Binder design against an HMG box domain-containing protein

The target is an HMG box domain-containing protein from Rhabditida.

Target sequence: MEGKRPSETTEAAKRKVVKKKDPNAPKRAMSAFFFWMTENRDRLKKPGMGVADVAKAAGVEWGKLSDKTKWEKLAENDKKRYEKEISQYRGK

Starting minibinder: SEAYLEREMREFIRVLRPFLSDEELEDRFRDLYVDHMKEKGEMPVSERTFKRIFRRVLREVKAENQ

The two are predicted to dock like this:
Amino acid sequence: MEGKRPSETTEAAKRKVVKKKDPNAPKRAMSAFFFWMTENRDRLKKPGMGVADVAKAAGVEWGKLSDKTKWEKLAENDKKRYEKEISQYRGK
Amino acid sequence: SEAYLEREMREFIRVLRPFLSDEELEDRFRDLYVDHMKEKGEMPVSERTFKRIFRRVLREVKAENQ
């Protein structure tokens, strides 16, 4: 059988146990979409736009983008970064 | 000021929840909101207040959906 996780992992080590922010905790991995949106934020942001307006514009352009390879690679690398950092942070 | 936060958060979630997990929605909106408030020279709400509002608004948006 695979042994990815017991049923007990549902509640064991994560989530709501965090009582307050820890400035040393690793930042969560960013998605390909957010790498792209961050790089394009200044171009997408128009005067008077709030956070949701920019996100909506980003979502529309992202949906039309045919080649996402660069951003998917960035996201893959960041996921590896996060996995390494969170392991070290937890002492494992 | 919380009313502003709730309106922006609700629309953000509506648009992006088809693409993002609940955790990613929370983390990404928090970062964007904090940056936006700093650009305006204003203080964001506390993390505790943010989490409370986020949980409620997310639940409300999910209830709106089919």
């Amino acid at each position: 059988m695979e042994g990815k996780r017991p049923s007990e992992t549902t509640e064991a080590a994560k989530r709501k146990v965090v009582k307050k922010k820890d400035p040393n905790a690793p930042k969560r991995a960013m998605s390909a979409f957010f790498f792209w949106m961050t790089e394009n934020r200044d171009r997408l942001k128009k005067p008077g736009m709030g956070v949701a307006d920019v996100a909506k514009a980003a979502g529309v352009e992202w949906g039309k983008l045919s080649d996402k390879t660069k951003w998917e690679k960035l996201a893959e690398n960041d996921k590896k970064r996060y996995e390494k950092e969170i392991s070290q942070y937890r002492g494992k | 000021s919380e009313a502003y936060l709730e309106r922006e958060m609700r629309e953000f979630i509506r648009v992006l929840r088809p693409f993002l997990s609940d955790e990613e929605l929370e983390d990404r909106f928090r970062d964007l909101y904090v940056d936006h408030m700093k650009e305006k020279g204003e203080m964001p709400v506390s993390e505790r207040t943010f989490k409370r509002i986020f949980r409620r608004v997310l639940r409300e948006v999910k209830a709106e959906n089919q």

All structures and outcomes here are computed predictions, and none has been checked by experiment.

The first candidate is p.Val15Ile/p.Glu23Ala/p.Glu47Tyr, and its predicted affinity is about that of its parent, the starting design. Binder Ile15 rests against target Lys56 as valine does. Binder Ala23 still meets target Arg28 but cannot form glutamate's salt bridge, while Tyr47, in the binder's third helix, gains contact with target Val18 and Lys20. The gains and losses may offset each other, and no edit is kept.

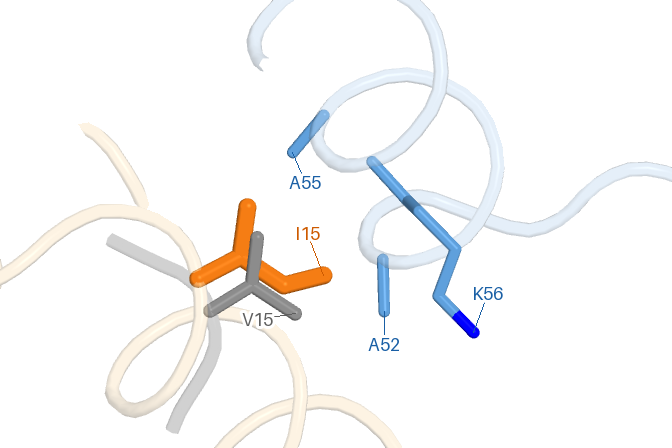
The edit p.Val15Ile near target Ala52, Ala55 and Lys56, with the old side chain gray, the new one orange and target residues blue. Throughout, dashed lines are the polar contacts of just the one model drawn; some don't hold up in repeat predictions, and the text doesn't count them.

With p.Leu16Glu/p.Glu47Lys, predicted affinity decreases. The binder cannot be placed reliably, so only the parent's contacts offer clues. There, Leu16 in the binder's first helix lies against target Phe33 and Ala55, whereas binder Glu47 has no consistent partner. The cost of burying a carboxylate against nonpolar side chains is a plausible cause, though the two edits are not separated.

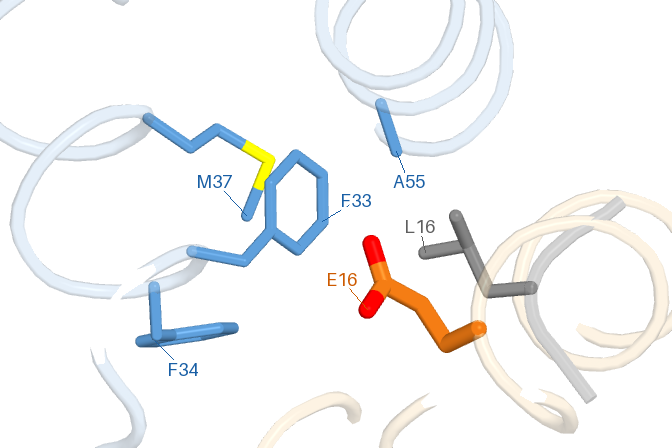
The edit p.Leu16Glu with target Phe33, Phe34, Met37 and Ala55.

Next, p.Glu11Tyr/p.Leu20Trp/p.Glu23Asp lowers predicted affinity and leaves the bound arrangement uncertain. In the parent, binder Glu11 and Glu23 form salt bridges with target Lys56 and Arg28, and the binder's loop residue Leu20 meets target Phe34. Tyrosine removes a charge, aspartate shortens the reach of another, and tryptophan may crowd the loop. Any of these could contribute.

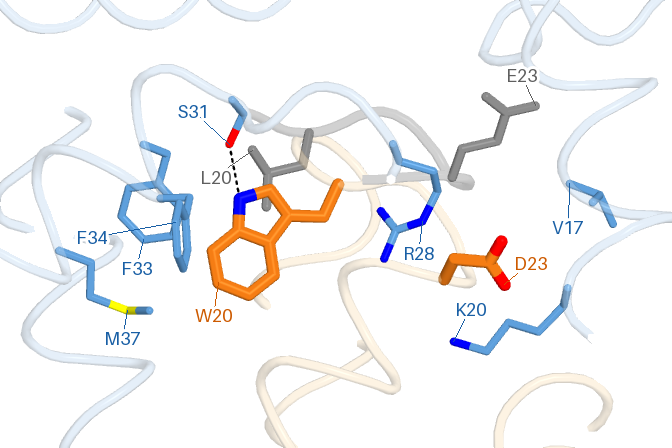
The edits p.Leu20Trp/p.Glu23Asp near target Arg28, Ser31, Phe33 and Phe34.

For p.Glu11Asp/p.Leu20Tyr/p.Glu47His, predicted affinity is essentially unchanged. The shorter binder Asp11 loses the salt bridge to target Lys56, and the bridge from binder Glu23 to target Arg28 also goes. Binder Tyr20 extends its contact from target Phe34 to Phe33, and binder His47 reaches target Lys21. The added packing may compensate for the lost charge pairs. The parent stays.

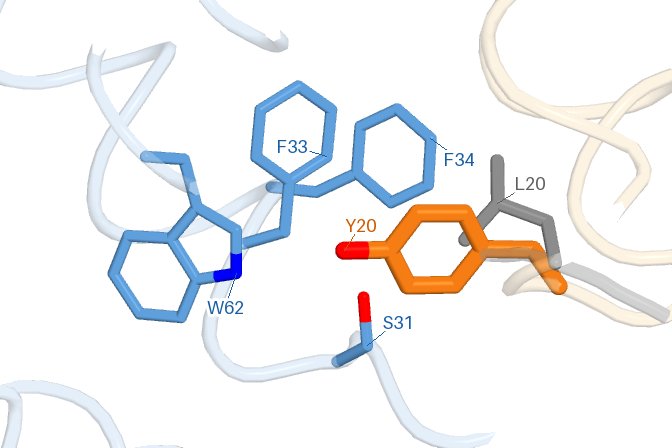
The edit p.Leu20Tyr with target Ser31, Phe33, Phe34 and Trp62.

Predicted affinity decreases with p.Glu8Gln/p.Glu24Arg/p.Glu39Arg, for which no trustworthy complex emerges. In the parent, binder Glu8 hydrogen-bonds to the backbone of target Val51 and Ala52, binder Glu24 grazes target Ser31, and binder Glu39 pairs with target Lys45. Arginine would put a like charge near that lysine, and the overall shift toward positive charge may suit this basic target poorly.

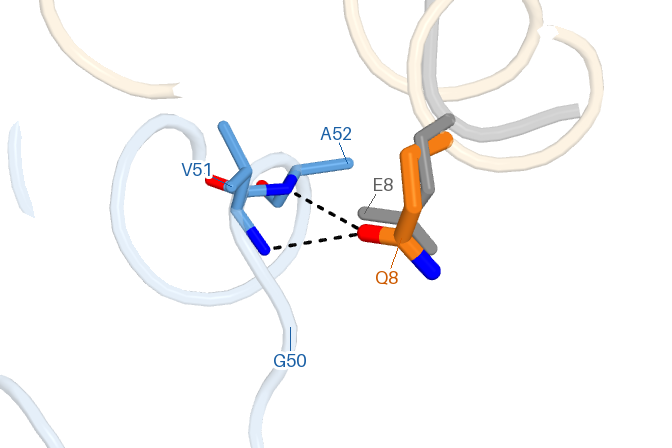
The edit p.Glu8Gln beside target Gly50, Val51 and Ala52.

The candidate p.Glu8Thr/p.Glu11Met/p.Leu20Tyr also has lower predicted affinity, and its position on the target is unresolved. Binder Thr8 may be too short for glutamate's backbone hydrogen bonds, and binder Met11 cannot form a salt bridge with target Lys56. Since binder Tyr20 is tolerated in an earlier candidate, suspicion falls on weakening both polar contacts of the first helix at once.

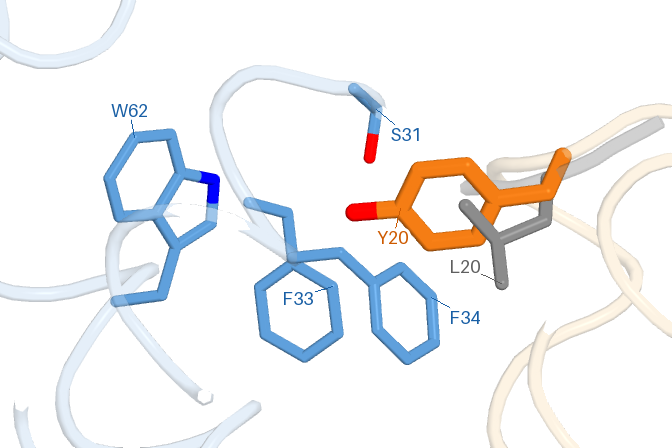
The edit p.Leu20Tyr, laid onto the parent's pose, with target Ser31, Phe33, Phe34 and Trp62.

With p.Glu8Gln/p.Glu47Tyr, predicted affinity holds steady. Binder Gln8 keeps the hydrogen bonds to the backbone of target Val51 and Ala52, so a neutral amide appears able to replace the carboxylate. This makes the arginines the likelier problem in the earlier glutamine candidate. Binder Tyr47 picks up target Lys21 with no evident benefit, and neither edit is kept.

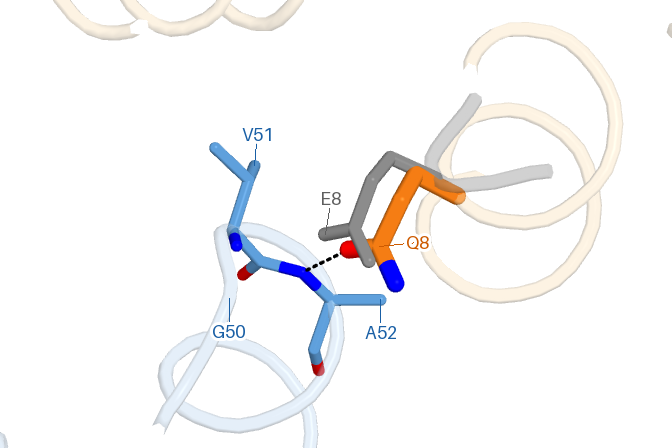
Target Gly50, Val51 and Ala52 around the edit p.Glu8Gln.

Applying p.Glu8Tyr/p.Glu24Ala/p.Asp27Asn decreases predicted affinity. There is no dependable structure from which to read new contacts. Tyrosine may fit poorly where binder Glu8 meets the target backbone, alanine removes a polar group near target Ser31, and asparagine lacks the charge that pairs binder Asp27 with target Arg28. The combined loss of acidic side chains may also matter.

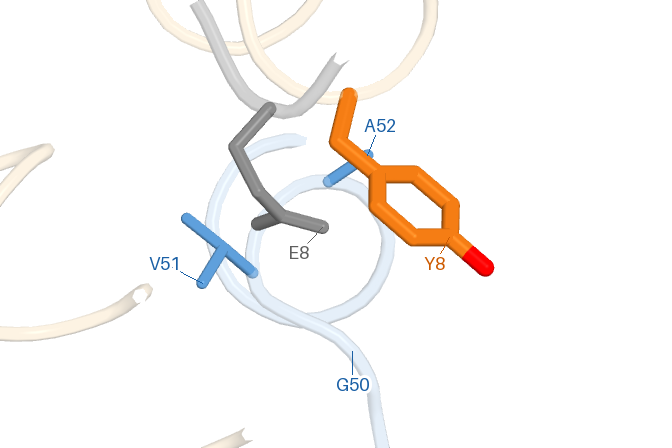
The edit p.Glu8Tyr near target Gly50, Val51 and Ala52.

The edits p.Glu8Trp/p.Leu20Val/p.Leu32Ile leave predicted affinity about the same, although the binder shifts. Its Trp8 makes no lasting contact, its residues 12, 29 and 32 leave target Val51, and its Glu39 parts from target Lys45. In exchange, binder Val20 meets target Phe33 as well as Phe34, and binder Glu24 settles against target Ser31 and Phe34. The binder seems to trade one patch for another, and the parent is retained.

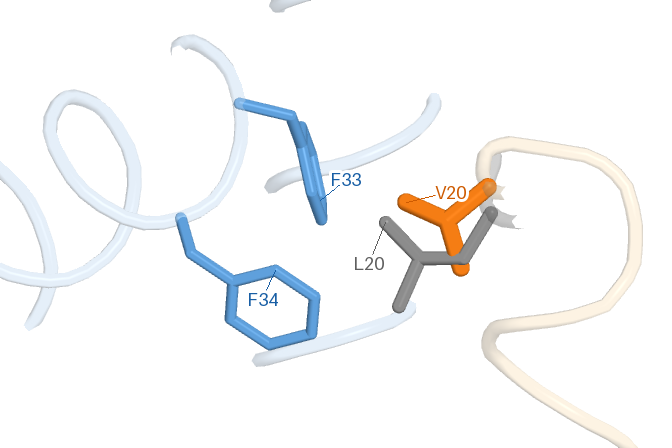
The edit p.Leu20Val with target Phe33 and Phe34, the old binder laid onto the new pose.

Predicted affinity hardly moves with p.Arg14Glu/p.His36Asp. Binder position 14 has no regular partner before or after, and binder Asp36 lies against target Val51 as histidine does. The binder's Arg28 gains hydrogen bonds to the backbone of the target's Arg28 and Ala29, but binder Glu11 comes near the like charge of target Asp53. These effects may cancel, and the edits are dropped.

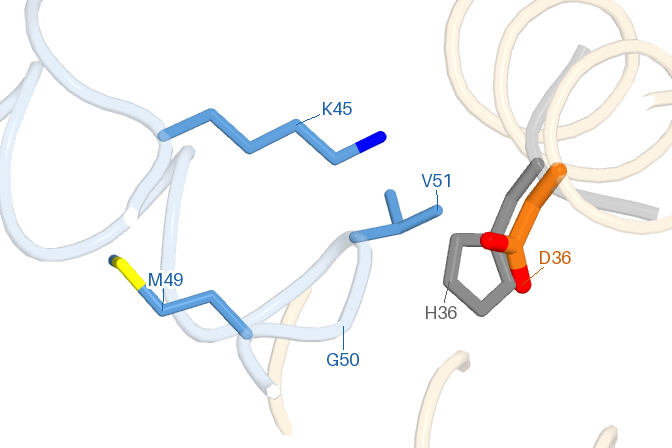
The edit p.His36Asp with target Lys45, Met49, Gly50 and Val51.

The pair p.Glu8Gln/p.Leu20Met roughly matches the parent in predicted affinity. Binder Gln8 again keeps the backbone hydrogen bonds, now also nestling against target Gly50 and Ala52, and binder Met20 takes over leucine's contact with target Phe34. Elsewhere, target Arg28 loses its salt bridge to binder Glu23 and gains a backbone hydrogen bond from binder Arg28. Both edits appear conservative, and neither is adopted.

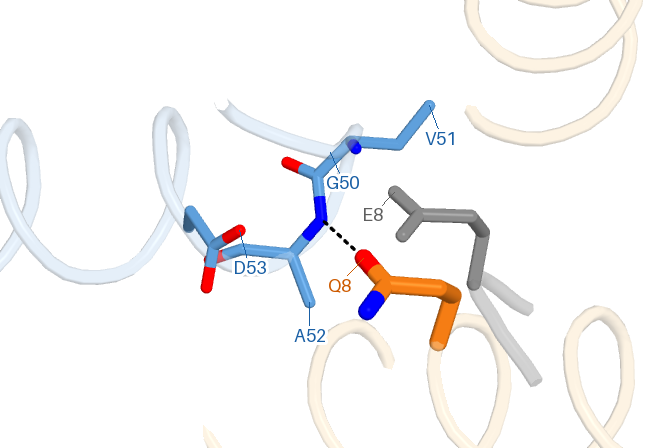
The edit p.Glu8Gln alongside target Gly50, Val51, Ala52 and Asp53.

With p.Arg28Lys/p.His36Glu, predicted affinity increases greatly. At position 28 of the binder's second helix, arginine lies on target Met30 and Phe34, whereas lysine lies on target Phe34 and Met37 and hydrogen-bonds to Thr38. Binder Glu36 only skims target Gly50 and Val51. Packing spreads elsewhere: binder Leu16 reaches target Met37, binder Glu24 reaches target Phe34, and binder Leu32 reaches target Val54, although binder Asp27 loses its salt bridge to target Arg28. Removing the broad guanidinium group, the histidine ring or both may let the helices seat more closely on the nonpolar surface. This candidate becomes the parent.

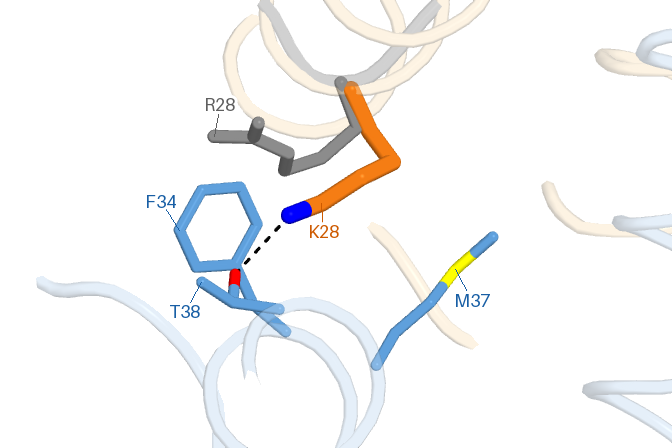
The edit p.Arg28Lys with target Phe34, Met37 and Thr38, the old binder laid onto the new pose.

On that parent, p.Ser21Asp/p.Glu23Leu/p.Lys28Met increases predicted affinity. Binder Met28 keeps contact with target Phe34 and Met37 but gives up the hydrogen bond to Thr38. This suggests that the site mainly rewards a slim, flexible chain, which methionine supplies without a charge to bury. Binder Leu23 replaces the salt bridge to target Arg28 with packing, and Asp21 in the binder's loop has no persistent contact. The credit cannot be divided, and all three edits pass into the new parent.

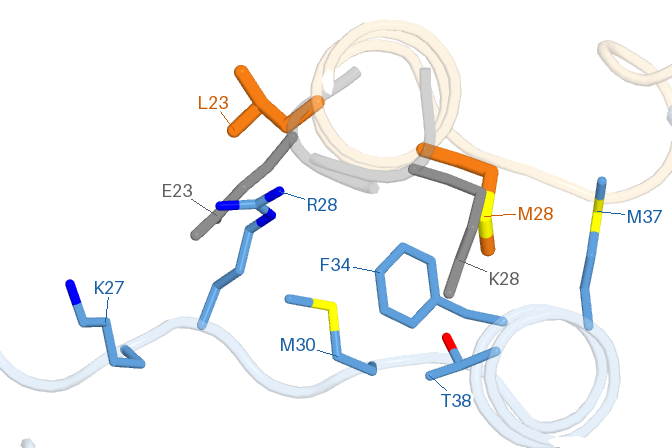
The edits p.Lys28Met/p.Glu23Leu near target Arg28, Met30, Phe34, Met37 and Thr38.

For p.Glu8Gln/p.Asp35Glu, predicted affinity stays level. Binder Gln8 once more preserves the hydrogen bonds to the target backbone. Binder Glu35 keeps aspartate's salt bridge with target Arg41, but the longer side chain also brings its charge close to target Asp42. The extra length seems to offer nothing, and the parent stands.

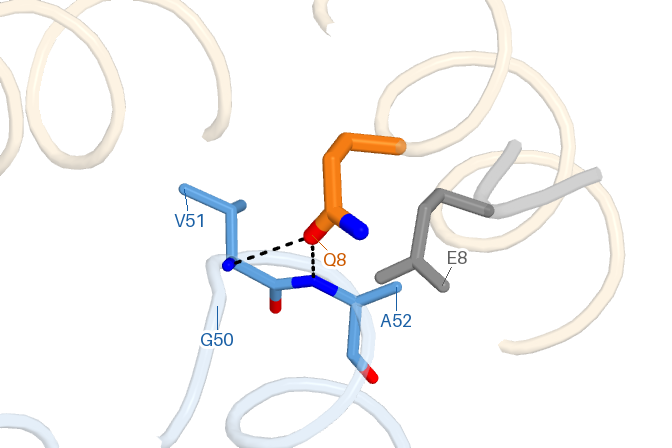
The edit p.Glu8Gln shown with target Gly50, Val51 and Ala52.

Predicted affinity falls with p.Glu24Asp/p.Phe29Val. In the parent, binder Glu24 lies against target Met30 and Phe34 and hydrogen-bonds to both the backbone and side chain of target Ser31. The shorter aspartate retains target Phe34 and pairs with target Arg28, but loses those hydrogen bonds. Binder Val29 scarcely reaches target Val51, which phenylalanine covers, and binder Leu16 loses target Met37. Reduced reach at either edited position could explain the decrease.

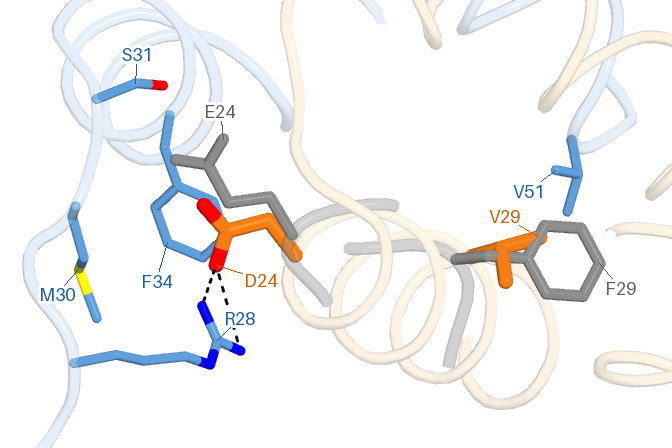
The edits p.Glu24Asp/p.Phe29Val with target Arg28, Met30, Ser31, Phe34 and Val51.

The candidate p.Phe12Leu/p.Leu20His/p.Glu39Met shows a large decrease in predicted affinity. Binder Leu12 meets target Ala52 and Ala55 but lacks phenylalanine's contact with Val51. The more polar binder His20 holds target Phe33 and lets go of Phe34. Binder Met39 cannot keep the salt bridge to target Lys45, and binder Glu11 separates from target Lys56. Several parts of the interface weaken together, apparently by more than a new bridge from binder Asp31 to target Arg41 can repay.

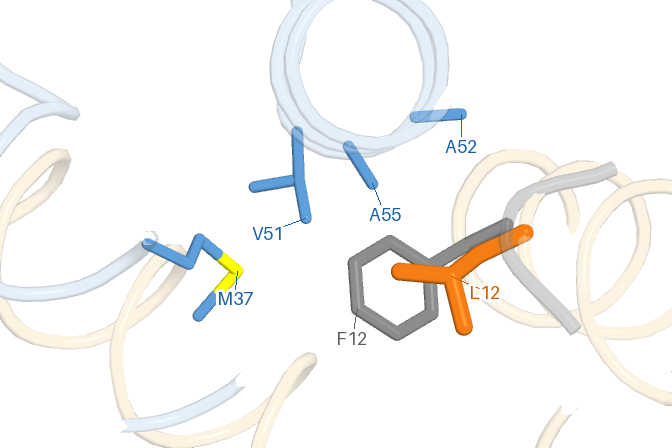
The edit p.Phe12Leu among target Met37, Val51, Ala52 and Ala55.

With p.Phe19Tyr/p.Met28Arg/p.Asp35Glu, predicted affinity decreases sharply. Binder Tyr19 keeps phenylalanine's contacts with target Phe33 and Trp62, and binder Glu35, tolerated earlier, still pairs with target Arg41. Binder Arg28, however, returns to target Met30 and Phe34, leaving Met37. Binder Leu16 also loses target Met37, binder Leu20 loses target Phe33, and binder Glu24 loses target Phe34. This partly reverses the changes seen when arginine is replaced, making it the likeliest cause, though a cost from the tyrosine hydroxyl cannot be excluded.

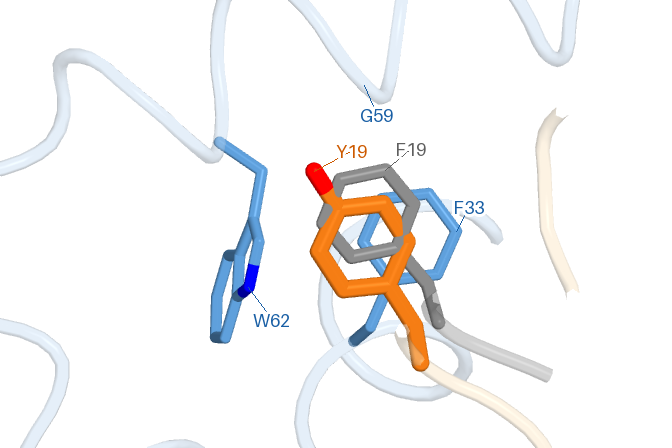
The edit p.Phe19Tyr with target Phe33, Gly59 and Trp62.

The pair p.Glu11Met/p.Asp35Gln makes no appreciable difference to predicted affinity. The salt bridges to target Lys56 and Arg41 both disappear, and the new side chains only brush the target. These charge pairs seem dispensable in this parent, perhaps because water competes for them. The edits are not kept.

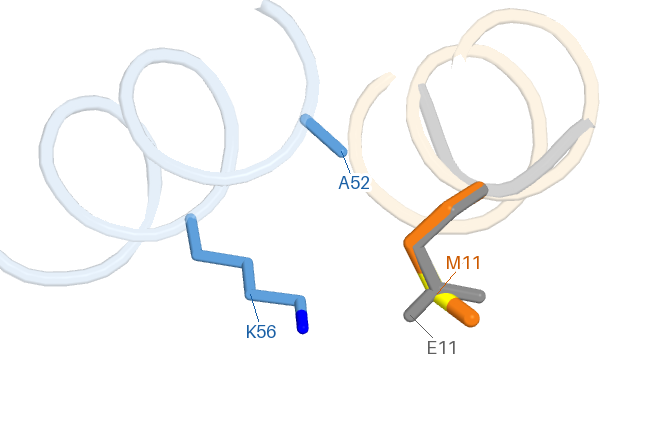
The edit p.Glu11Met beside target Ala52 and Lys56.

Predicted affinity is about the same with p.Glu8Pro/p.Asp31Arg. Binder Pro8 gives up the backbone hydrogen bonds to target Val51 and Ala52, and binder Arg31, like aspartate, makes only glancing contact. Binder Met28 gains target Thr38, while binder Asp35 nears the like charge of target Asp42. The contacts do not clearly explain why losing the hydrogen bonds costs so little. The parent remains.

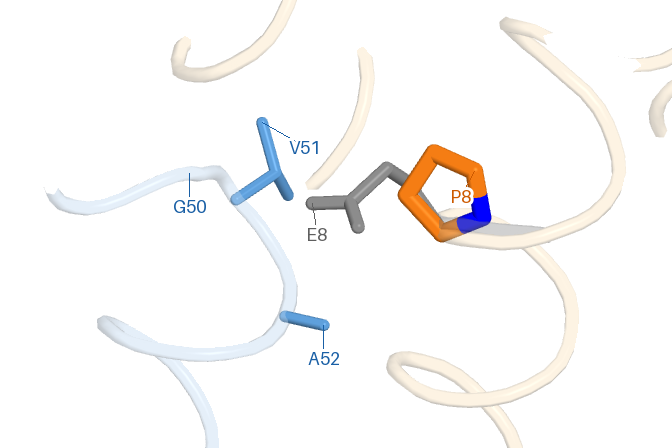
The edit p.Glu8Pro next to target Gly50, Val51 and Ala52.

The best design overall carries p.Ser21Asp/p.Glu23Leu/p.Arg28Met/p.His36Glu relative to the start. Its predicted affinity is far higher than that of the starting design, and its interface is modelled with confidence.

Final sequence: SEAYLEREMREFIRVLRPFLDDLELEDMFRDLYVDEMKEKGEMPVSERTFKRIFRRVLREVKAENQ

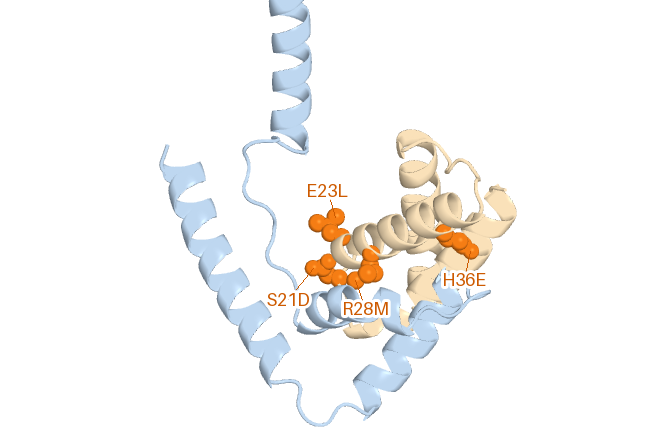
The whole final complex, with the target pale blue, the binder pale orange and the side chains that differ from the start as orange spheres.

For this target, the predictions favor a binder that covers two nonpolar patches, one formed by target Phe33, Phe34, Met37 and Trp62 and the other around target Val51 and Ala55. Binder Phe19, Leu20 and Met28 serve the first, binder Phe12, Val15, Phe29 and Leu32 serve the second, and binder Leu16 spans both. Binder position 28 does best with a slim, flexible side chain, methionine or lysine, that reaches target Met37. Its large predicted gain arrives together with binder Glu36, which may share the credit. Binder position 20 accepts leucine, methionine, valine or tyrosine in at least some combinations.

Around this core, the predictions favor glutamate at binder position 24, long enough to hydrogen-bond with target Ser31, and accept glutamate or glutamine at position 8 for the backbone of target Val51 and Ala52, although those bonds can be spared. Binder Glu11, Asp35 and Glu39 complement target Lys56, Arg41 and Lys45, but none of these salt bridges appears essential alone, and added contacts from binder position 47 bring no evident gain.

The binder changes to avoid, all inferred from combined edits, are arginine at 28, a charge at 16, smaller side chains in place of the phenylalanines at 12 and 29, tryptophan or histidine at 20, a shortened side chain at 24, and reversal of the charges at 24 and 39.